The target here is HypC from Desulfobulbaceae bacterium A2, a small protein of the family that helps assemble the metal centre of hydrogenases. The binder is a nanobody of 122 residues, numbered straight along the chain rather than by an antibody scheme. Everything below is computed, not measured: the complexes are predicted structures, and each design is judged by how good its predicted interface looks.

Target sequence: MCVAVPARVSAVENLTATIEVQGATRDISLMLLPELPVPGDYVLVHAGFAIQRLDPESARESLALFADLARQMAENP

Starting design: QVQLVESGGGLVQAGGSLRLSCAASGRTDYIRNVGWFRQAPGKERDIVAAIDWSSGITYYADSVKGRFTISRDNAKNTVYLQMNSLKPEDTAVYYCNADIKDSVTGRASKSWGQGTQVTVSS

Here is the predicted structure of the unmutated complex.
């Protein structure tokens, strides 16, 4: 299942972002974005790419939906 | 140390095809993703296509969708861009950009190739 995951950007350098997901960090590519995010922004991540920048309202909605999905998957393995 | 080398550019008539290559060379490398960009005179460098190495998932700009295909050769650390049904508007310098992890040091790096000219005549 390939689901785009909301993630917070903590650093940006050289078309690469460091993102945080549930306390873990990883690097992803920003090459698909027309405008680069800044630290504190949220992005949707698919595979190794950020595919969309999220405005604050969209970020809250995406995080809430993702959290709800993760809870449902944990209750229904 | 990793070097990216683009090749395969040239002059072609509208409706024709070209295949670009982006080869990574150096000690040891794991390509994590590759993007092809292009820059026409007087314009910004734009994303054309990208591939995530491990998943094989690809992305294309709307302007090239259905005409261009990005692909990889795992054995050679090489990414290809097959360009079909070329139009004069595709004329540009094409660059590859790759996210590469050095297996010895564990450090990731991102670099650009030198570019290869594609010219499409009407």
């Amino acid at each position: 299942m390939c689901v785009a995951v909301p993630a917070r950007v903590s650093a940006v350098e050289n078309l690469t972002a460091t993102i945080e997901v549930q306390g873990a960090t990883r690097d992803i590519s920003l090459m698909l974005l027309p405008e680069l995010p800044v630290p504190g922004d949220y992005v949707l991540v698919h595979a190794g790419f950020a595919i969309q920048r999220l405005d604050p309202e969209s970020a809250r909605e995406s995080l809430a939906l993702f959290a709800d999905l993760a809870r449902q998957m944990a209750e229904n393995p | 140390q990793v070097q990216l080398v683009e090749s395969g550019g040239g002059l072609v008539q509208a409706g024709g095809s070209l295949r670009l290559s982006c080869a990574a060379s150096g000690r040891t490398d794991y390509i994590r993703n590759v993007g092809w960009f292009r820059q026409a005179p007087g314009k910004e460098r734009d994303i054309v296509a990208a591939i995530d190495w491990s998943s094989g998932i690809t992305y294309y700009a709307d302007s090239v969708k259905g005409r261009f295909t990005i692909s990889r050769d795992n054995a050679k650390n090489t990414v290809y861009l097959q360009m079909n049904s070329l139009k004069p508007e595709d004329t540009a310098v094409y660059y590859c950009n790759a996210d590469i992890k050095d297996s010895v040091t564990g450090r990731a790096s991102k670099s650009w190739g030198q570019g290869t000219q594609v010219t499409v005549s009407s």

In its predicted pose, the starting design lays its second CDR loop, and the framework beside it, against a greasy patch on the target. The target's Phe49 is the centre of that patch, touched by the binder's Asn33, Ala50, Asp52 and Tyr59. Around it, the binder's Ile57 packs on the target's His46 and Ala47, while Phe37 and Ile47 from the framework reach the target's Met31. Tyr59 also contacts Leu32 and Ile51 of the target and hydrogen-bonds to its His46. At the other end, Lys110 in the third CDR loop meets the target's Asn14 and Leu15, with Trp112 also against Leu15. Each design below is compared with the running best, which at first is this starting design.

The first design makes two mutations in the second CDR loop, Ile51 to Met and Asp52 to Ile. Should the binder carry both, its affinity for the target is predicted to fall. In the running best, Ile51 only grazes the target's Phe49, while Asp52 packs on Ala47 and Phe49. With both changed, the model no longer places either side chain with confidence. Replacing a compact acid with a greasy, branched side chain may suit this spot poorly, but the pair cannot be separated here.

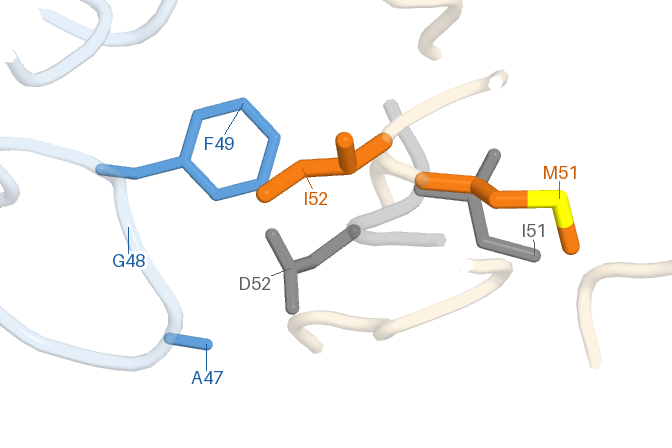
Close-up of Ile51 to Met and Asp52 to Ile near the target's Ala47, Gly48 and Phe49, with old side chains in gray, new ones in orange and the target's residues in blue. Each close-up shows one of several predicted models, with close polar atoms joined by dashes; the text counts only contacts that most of the models share.

The next design pairs Asp52 to Gly with Ile57 to Leu. The two mutations together vs. the running best: weaker, by prediction. Asp52 again gives up its packing on the target's Ala47 and Phe49, since glycine has no side chain to offer. Ile57, which sits against the target's His46 and Ala47, becomes a leucine of the same size but a different shape, and its placement is uncertain too. Which mutation matters more is unclear from this design alone.

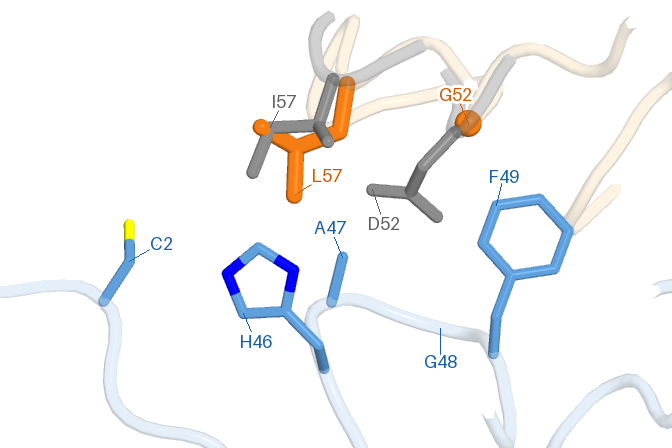
Close-up of Asp52 to Gly and Ile57 to Leu, laid onto the earlier design's pose, with the target's Cys2, His46, Ala47, Gly48 and Phe49.

Two positions that both touch the target's Phe49 change next: Asn33 to Trp in the first CDR loop and Ala50 to Tyr in the second. Following this double mutation, predicted binding to the target is reduced. Asn33 and Ala50 are modest side chains that share one phenylalanine, and neither replacement gets a dependable position in the model. Two large rings probably bring more bulk than the space allows, though neither is tested alone.

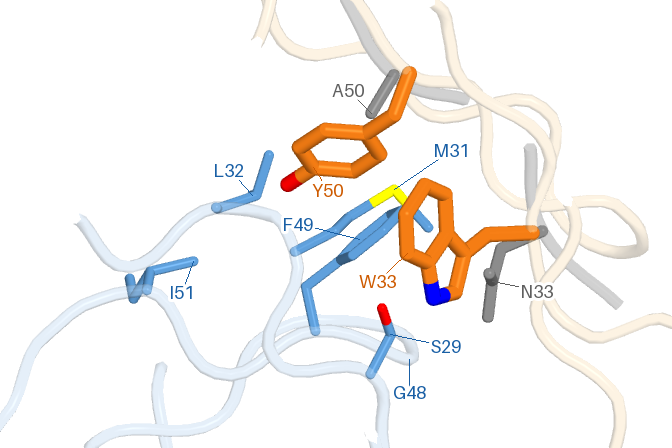
Close-up of Asn33 to Trp and Ala50 to Tyr, laid onto the earlier design's pose, with the target's Ser29, Met31, Leu32, Gly48, Phe49 and Ile51.

Attention moves to Tyr59, at the end of the second CDR loop, with a mutation to Ile. Binding to the target under Tyr59 to Ile is predicted to be impaired. The tyrosine packs on Leu32, Phe49 and Ile51 of the target and hydrogen-bonds to its His46. Isoleucine is greasy enough for the first job but has no polar group for the second, which likely explains the loss. No trustworthy contacts are modelled for it.

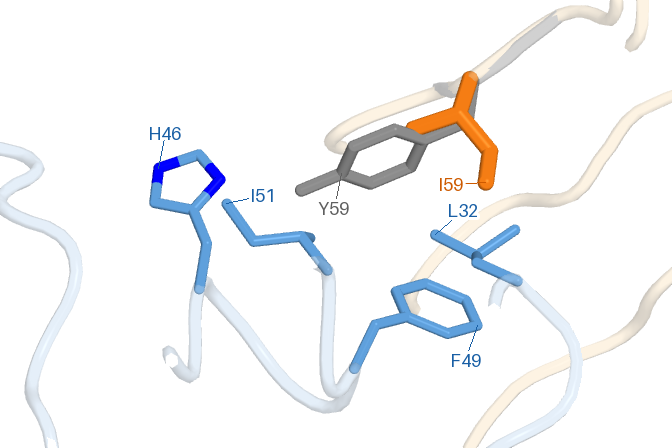
Close-up of Tyr59 to Ile, laid onto the earlier design's pose, with the target's Leu32, His46, Phe49 and Ile51.

The same position is then given a long, charged side chain, Tyr59 to Lys. Should the binder carry it, its affinity for the target is expected to fall. The tyrosine's ring, resting among the target's Leu32, Phe49 and Ile51, is replaced by a flexible chain ending in a positive charge, and the model cannot settle where that chain goes. A charge is probably a poor match for such greasy neighbours.

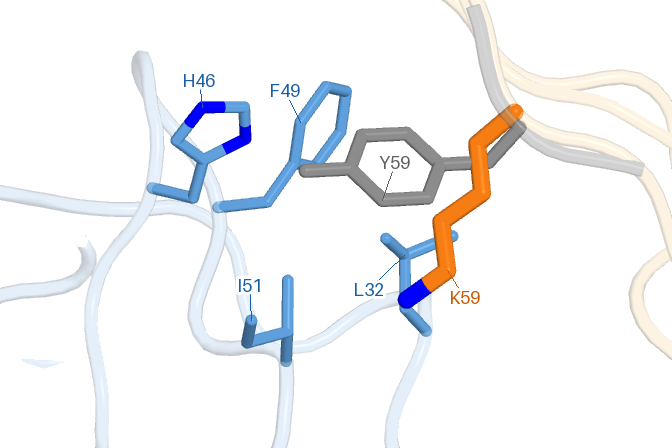
Close-up of Tyr59 to Lys, laid onto the earlier design's pose, with the target's Leu32, His46, Phe49 and Ile51.

A third mutation here is Tyr59 to Thr. Tyr59 to Thr vs. the running best: weaker, again as a prediction. Threonine keeps a hydroxyl, so it could in principle still hydrogen-bond, but it is far smaller and has no ring to cover the target's Leu32, Phe49 and Ile51. The likeliest reading is that the position needs the aromatic bulk as well as the polar group.

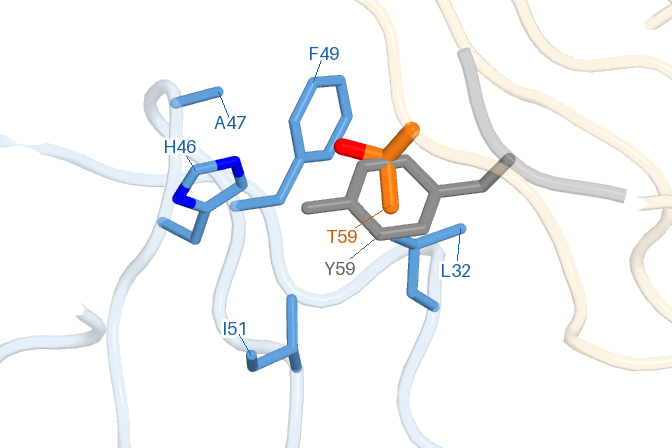
Close-up of Tyr59 to Thr with the target's Leu32, His46, Ala47, Phe49 and Ile51.

Gly35 lies at the end of the first CDR loop, where it makes only slight contact with the target's Met31. Following Gly35 to Glu, predicted binding to the target is reduced. The smallest residue gives way to a sizeable, negatively charged one beside a greasy methionine, and the modelled side chain has no reliable place. Both the added size and the charge could be at fault.

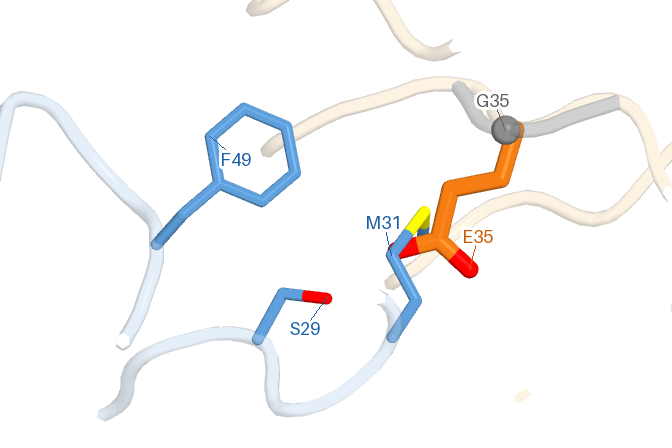
Close-up of Gly35 to Glu, laid onto the earlier design's pose, with the target's Ser29, Met31 and Phe49.

Asp52 to Gly now returns on its own, with Ile57 left as it was. Binding to the target under this single mutation is predicted to be impaired. This isolates one half of the earlier pair: removing the Asp52 side chain, and with it the packing on the target's Ala47 and Phe49, is enough to weaken the design. Glycine may also loosen the loop. The effect of leucine at position 57 remains unknown.

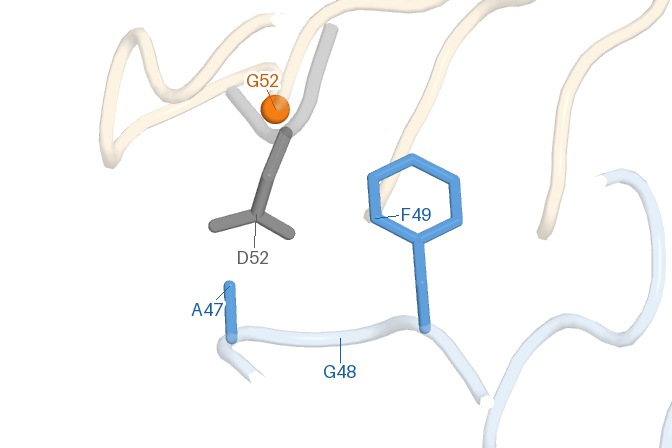
Close-up of Asp52 to Gly alone, laid onto the earlier design's pose, with the target's Ala47, Gly48 and Phe49.

At the far end of the interface, in the third CDR loop, comes Lys110 to His. Should the binder carry it, its affinity for the target is predicted to rise. The lysine packs on the target's Asn14 and Leu15, and its only hydrogen bond, to Asn14, comes from its backbone. The histidine side chain keeps the packing on Leu15 and adds hydrogen bonds to that residue's backbone and to Thr16. A compact, polar ring seems better suited than a long, charged chain. His110 is carried forward.

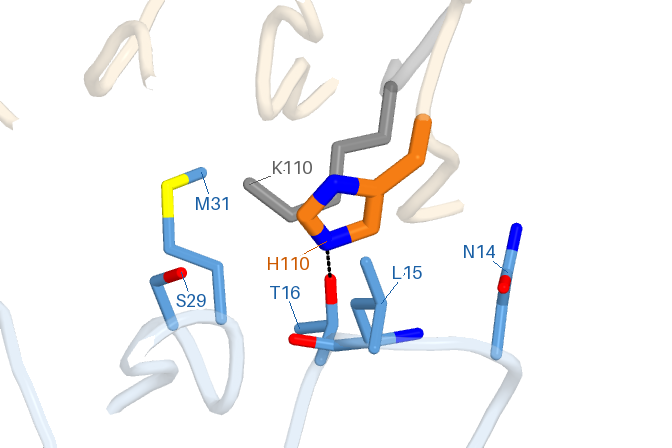
Close-up of Lys110 to His with the target's Asn14, Leu15, Thr16, Ser29 and Met31.

With His110 in place, the second CDR loop is mutated again, Ile51 to Arg. Ile51 to Arg vs. the running best: far weaker, by prediction. The isoleucine has only a slight contact with the target's Phe49, so lost contact hardly accounts for so large a drop. More likely, a long, positively charged side chain does not fit where a greasy one sat. Its modelled position is not dependable.

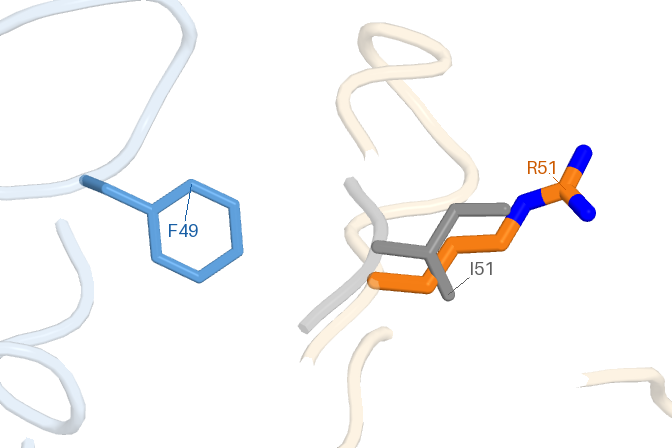
Close-up of Ile51 to Arg with the target's Phe49.

Next door is a much smaller change, Ala50 to Ser. Following it, predicted binding to the target is greatly reduced. Alanine packs on the target's Phe49, and serine is nearly the same size but adds a hydroxyl. Polarity against a greasy ring is a plausible cause, yet the contacts do not explain why the fall is so steep.

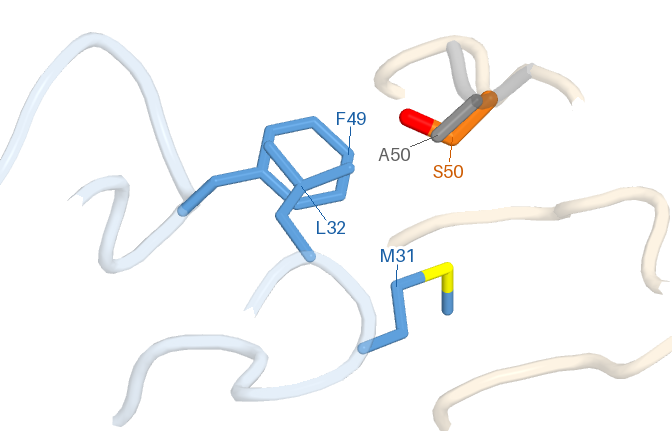
Close-up of Ala50 to Ser, laid onto the earlier design's pose, with the target's Met31, Leu32 and Phe49.

In the first CDR loop, the mutation is Arg32 to Glu. Binding to the target under Arg32 to Glu is predicted to be impaired. In the running best, the arginine packs on the target's Asp27 and its side chain hydrogen-bonds to that residue's backbone. Glutamate holds no lasting contact with the target. Placing a negative charge near an aspartate probably causes repulsion where there had been attraction.

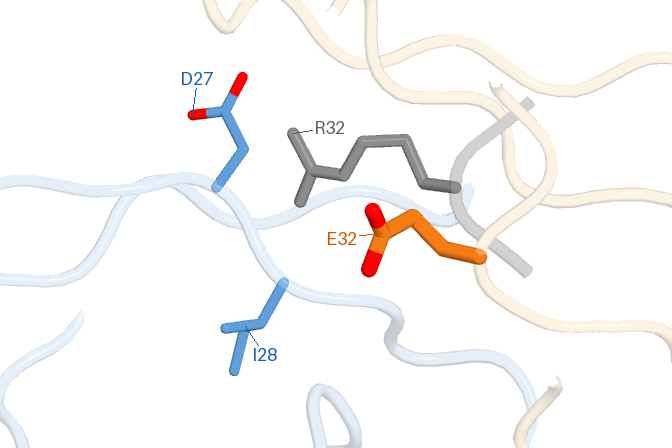
Close-up of Arg32 to Glu with the target's Asp27 and Ile28.

Asp52 is then exchanged for a large aromatic, Asp52 to Tyr. Should the binder carry it, its affinity for the target is predicted to fall sharply. In the running best, the aspartate now makes only light contact with the target's Gly48 and Phe49. Tyrosine has the ring that might be expected to please Phe49, but the model finds it no firm position. It is probably too big for this spot.

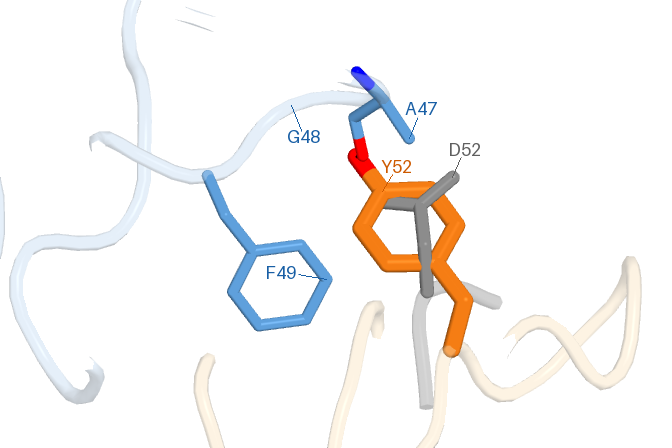
Close-up of Asp52 to Tyr with the target's Ala47, Gly48 and Phe49.

Back in the third CDR loop, the mutation is Asp99 to Met. Asp99 to Met vs. the running best: stronger, by prediction. The aspartate only skims the target's Thr16, Ile28, Ser29 and Met31, whereas the methionine packs on Asp27, Ile28 and Ser29. The gain comes even though Arg32 loses its hydrogen bond to the backbone of Asp27. Swapping an acid near the target's own aspartate for a long, greasy side chain likely helps. Met99 joins His110 in the running best.

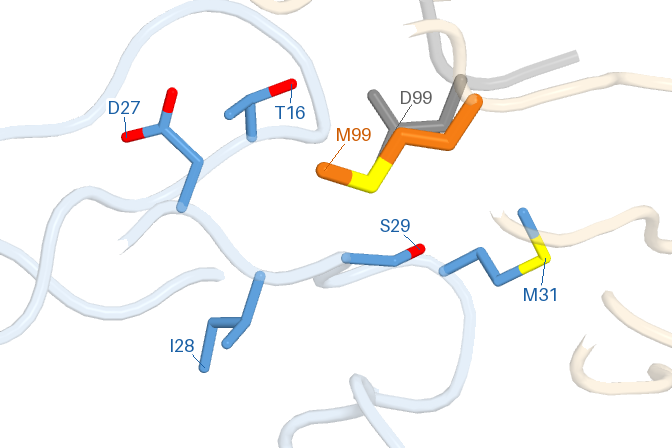
Close-up of Asp99 to Met with the target's Thr16, Asp27, Ile28, Ser29 and Met31.

Still in the third CDR loop, Ala108 packs on the target's Asp27, and the mutation is Ala108 to Ser. Following it, predicted binding to the target is essentially unaltered. Serine keeps the packing and adds a side-chain hydrogen bond to Asp27. One more modelled hydrogen bond does not always mean a better design, perhaps because a polar group gives up water to make it. The running best keeps Ala108.

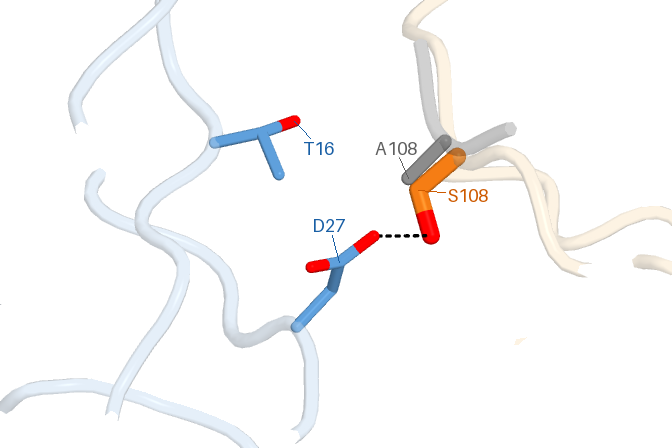
Close-up of Ala108 to Ser with the target's Thr16 and Asp27.

Ala108 to Ser is tried again, now together with Thr58 to Ala in the second CDR loop. Binding to the target under this pair is predicted to be improved. Ser108 now hydrogen-bonds to the target's Asp27 through both backbone and side chain, and the binder's Ala50 gains packing on Met31. Residue 58 makes no steady contact before or after. Since the serine alone changes little, the gain depends on having Thr58 to Ala present, but the contacts do not show how. Both mutations are carried forward.

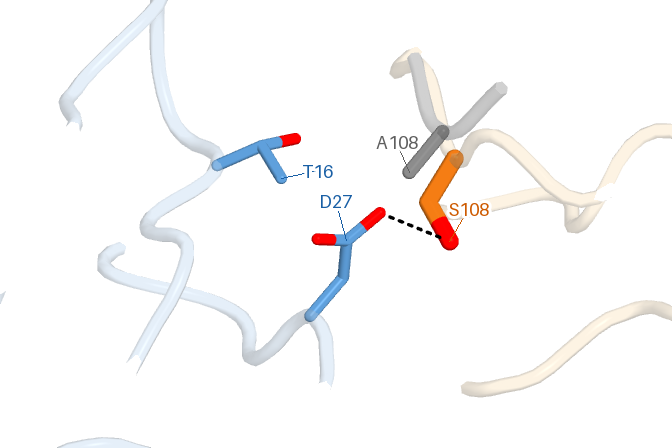
Close-up of Ala108 to Ser, in the design that also carries Thr58 to Ala, with the target's Thr16 and Asp27.

That last design is the overall best, and it differs from the start by Thr58 to Ala, Asp99 to Met, Ala108 to Ser and Lys110 to His. It is predicted to be far better than the starting design, with moderate confidence in its interface. The model also shows the binder's Arg107 in a salt bridge with the target's Glu13.

Final design: QVQLVESGGGLVQAGGSLRLSCAASGRTDYIRNVGWFRQAPGKERDIVAAIDWSSGIAYYADSVKGRFTISRDNAKNTVYLQMNSLKPEDTAVYYCNAMIKDSVTGRSSHSWGQGTQVTVSS

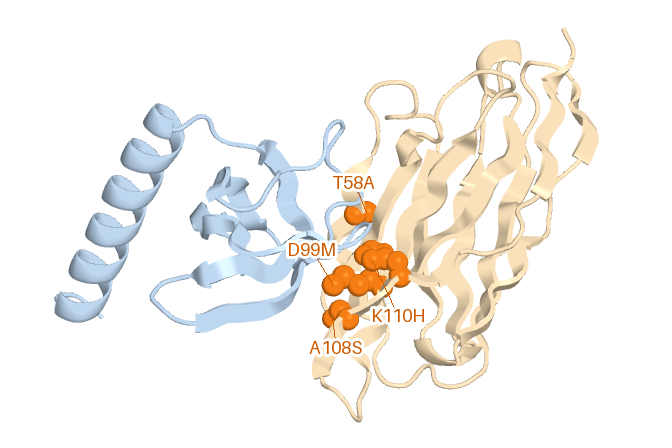
The whole final complex, with the target in pale blue, the binder in pale orange and the side chains that differ from the start as orange spheres.

Taken together, the predictions favor a binder that treats this target as two neighbouring surfaces. The first is the greasy patch around the target's Phe49, Met31, Leu32 and Ile51. Here Tyr59 is the clearest anchor: it needs both a ring and a polar group, and isoleucine, lysine and threonine each fall short. Position 50 favors a small, nonpolar alanine; serine alone does badly, and tyrosine does badly alongside Trp33. Position 52 favors a compact aspartate, since glycine and tyrosine each weaken the design alone, as does isoleucine alongside Met51. At position 51, arginine is clearly to be avoided, while methionine is untested by itself. Gly35 should not become glutamate. Positions 33 and 57 remain open, because they were changed only alongside others.

The second surface, running from the target's Glu13 to Thr16 and across Asp27 to Ser29, is met by the third CDR loop and rewards more polar chemistry. Position 110 favors histidine, which can pack on Leu15 and hydrogen-bond around it. Position 99 favors a long, greasy methionine over an acid. Serine at 108 suits Asp27, but its benefit appears only with Ala58. Near Asp27, added negative charge looks unwise, as glutamate at position 32 suggests, although the arginine's hydrogen bond there can be lost without harm once Met99 is in place.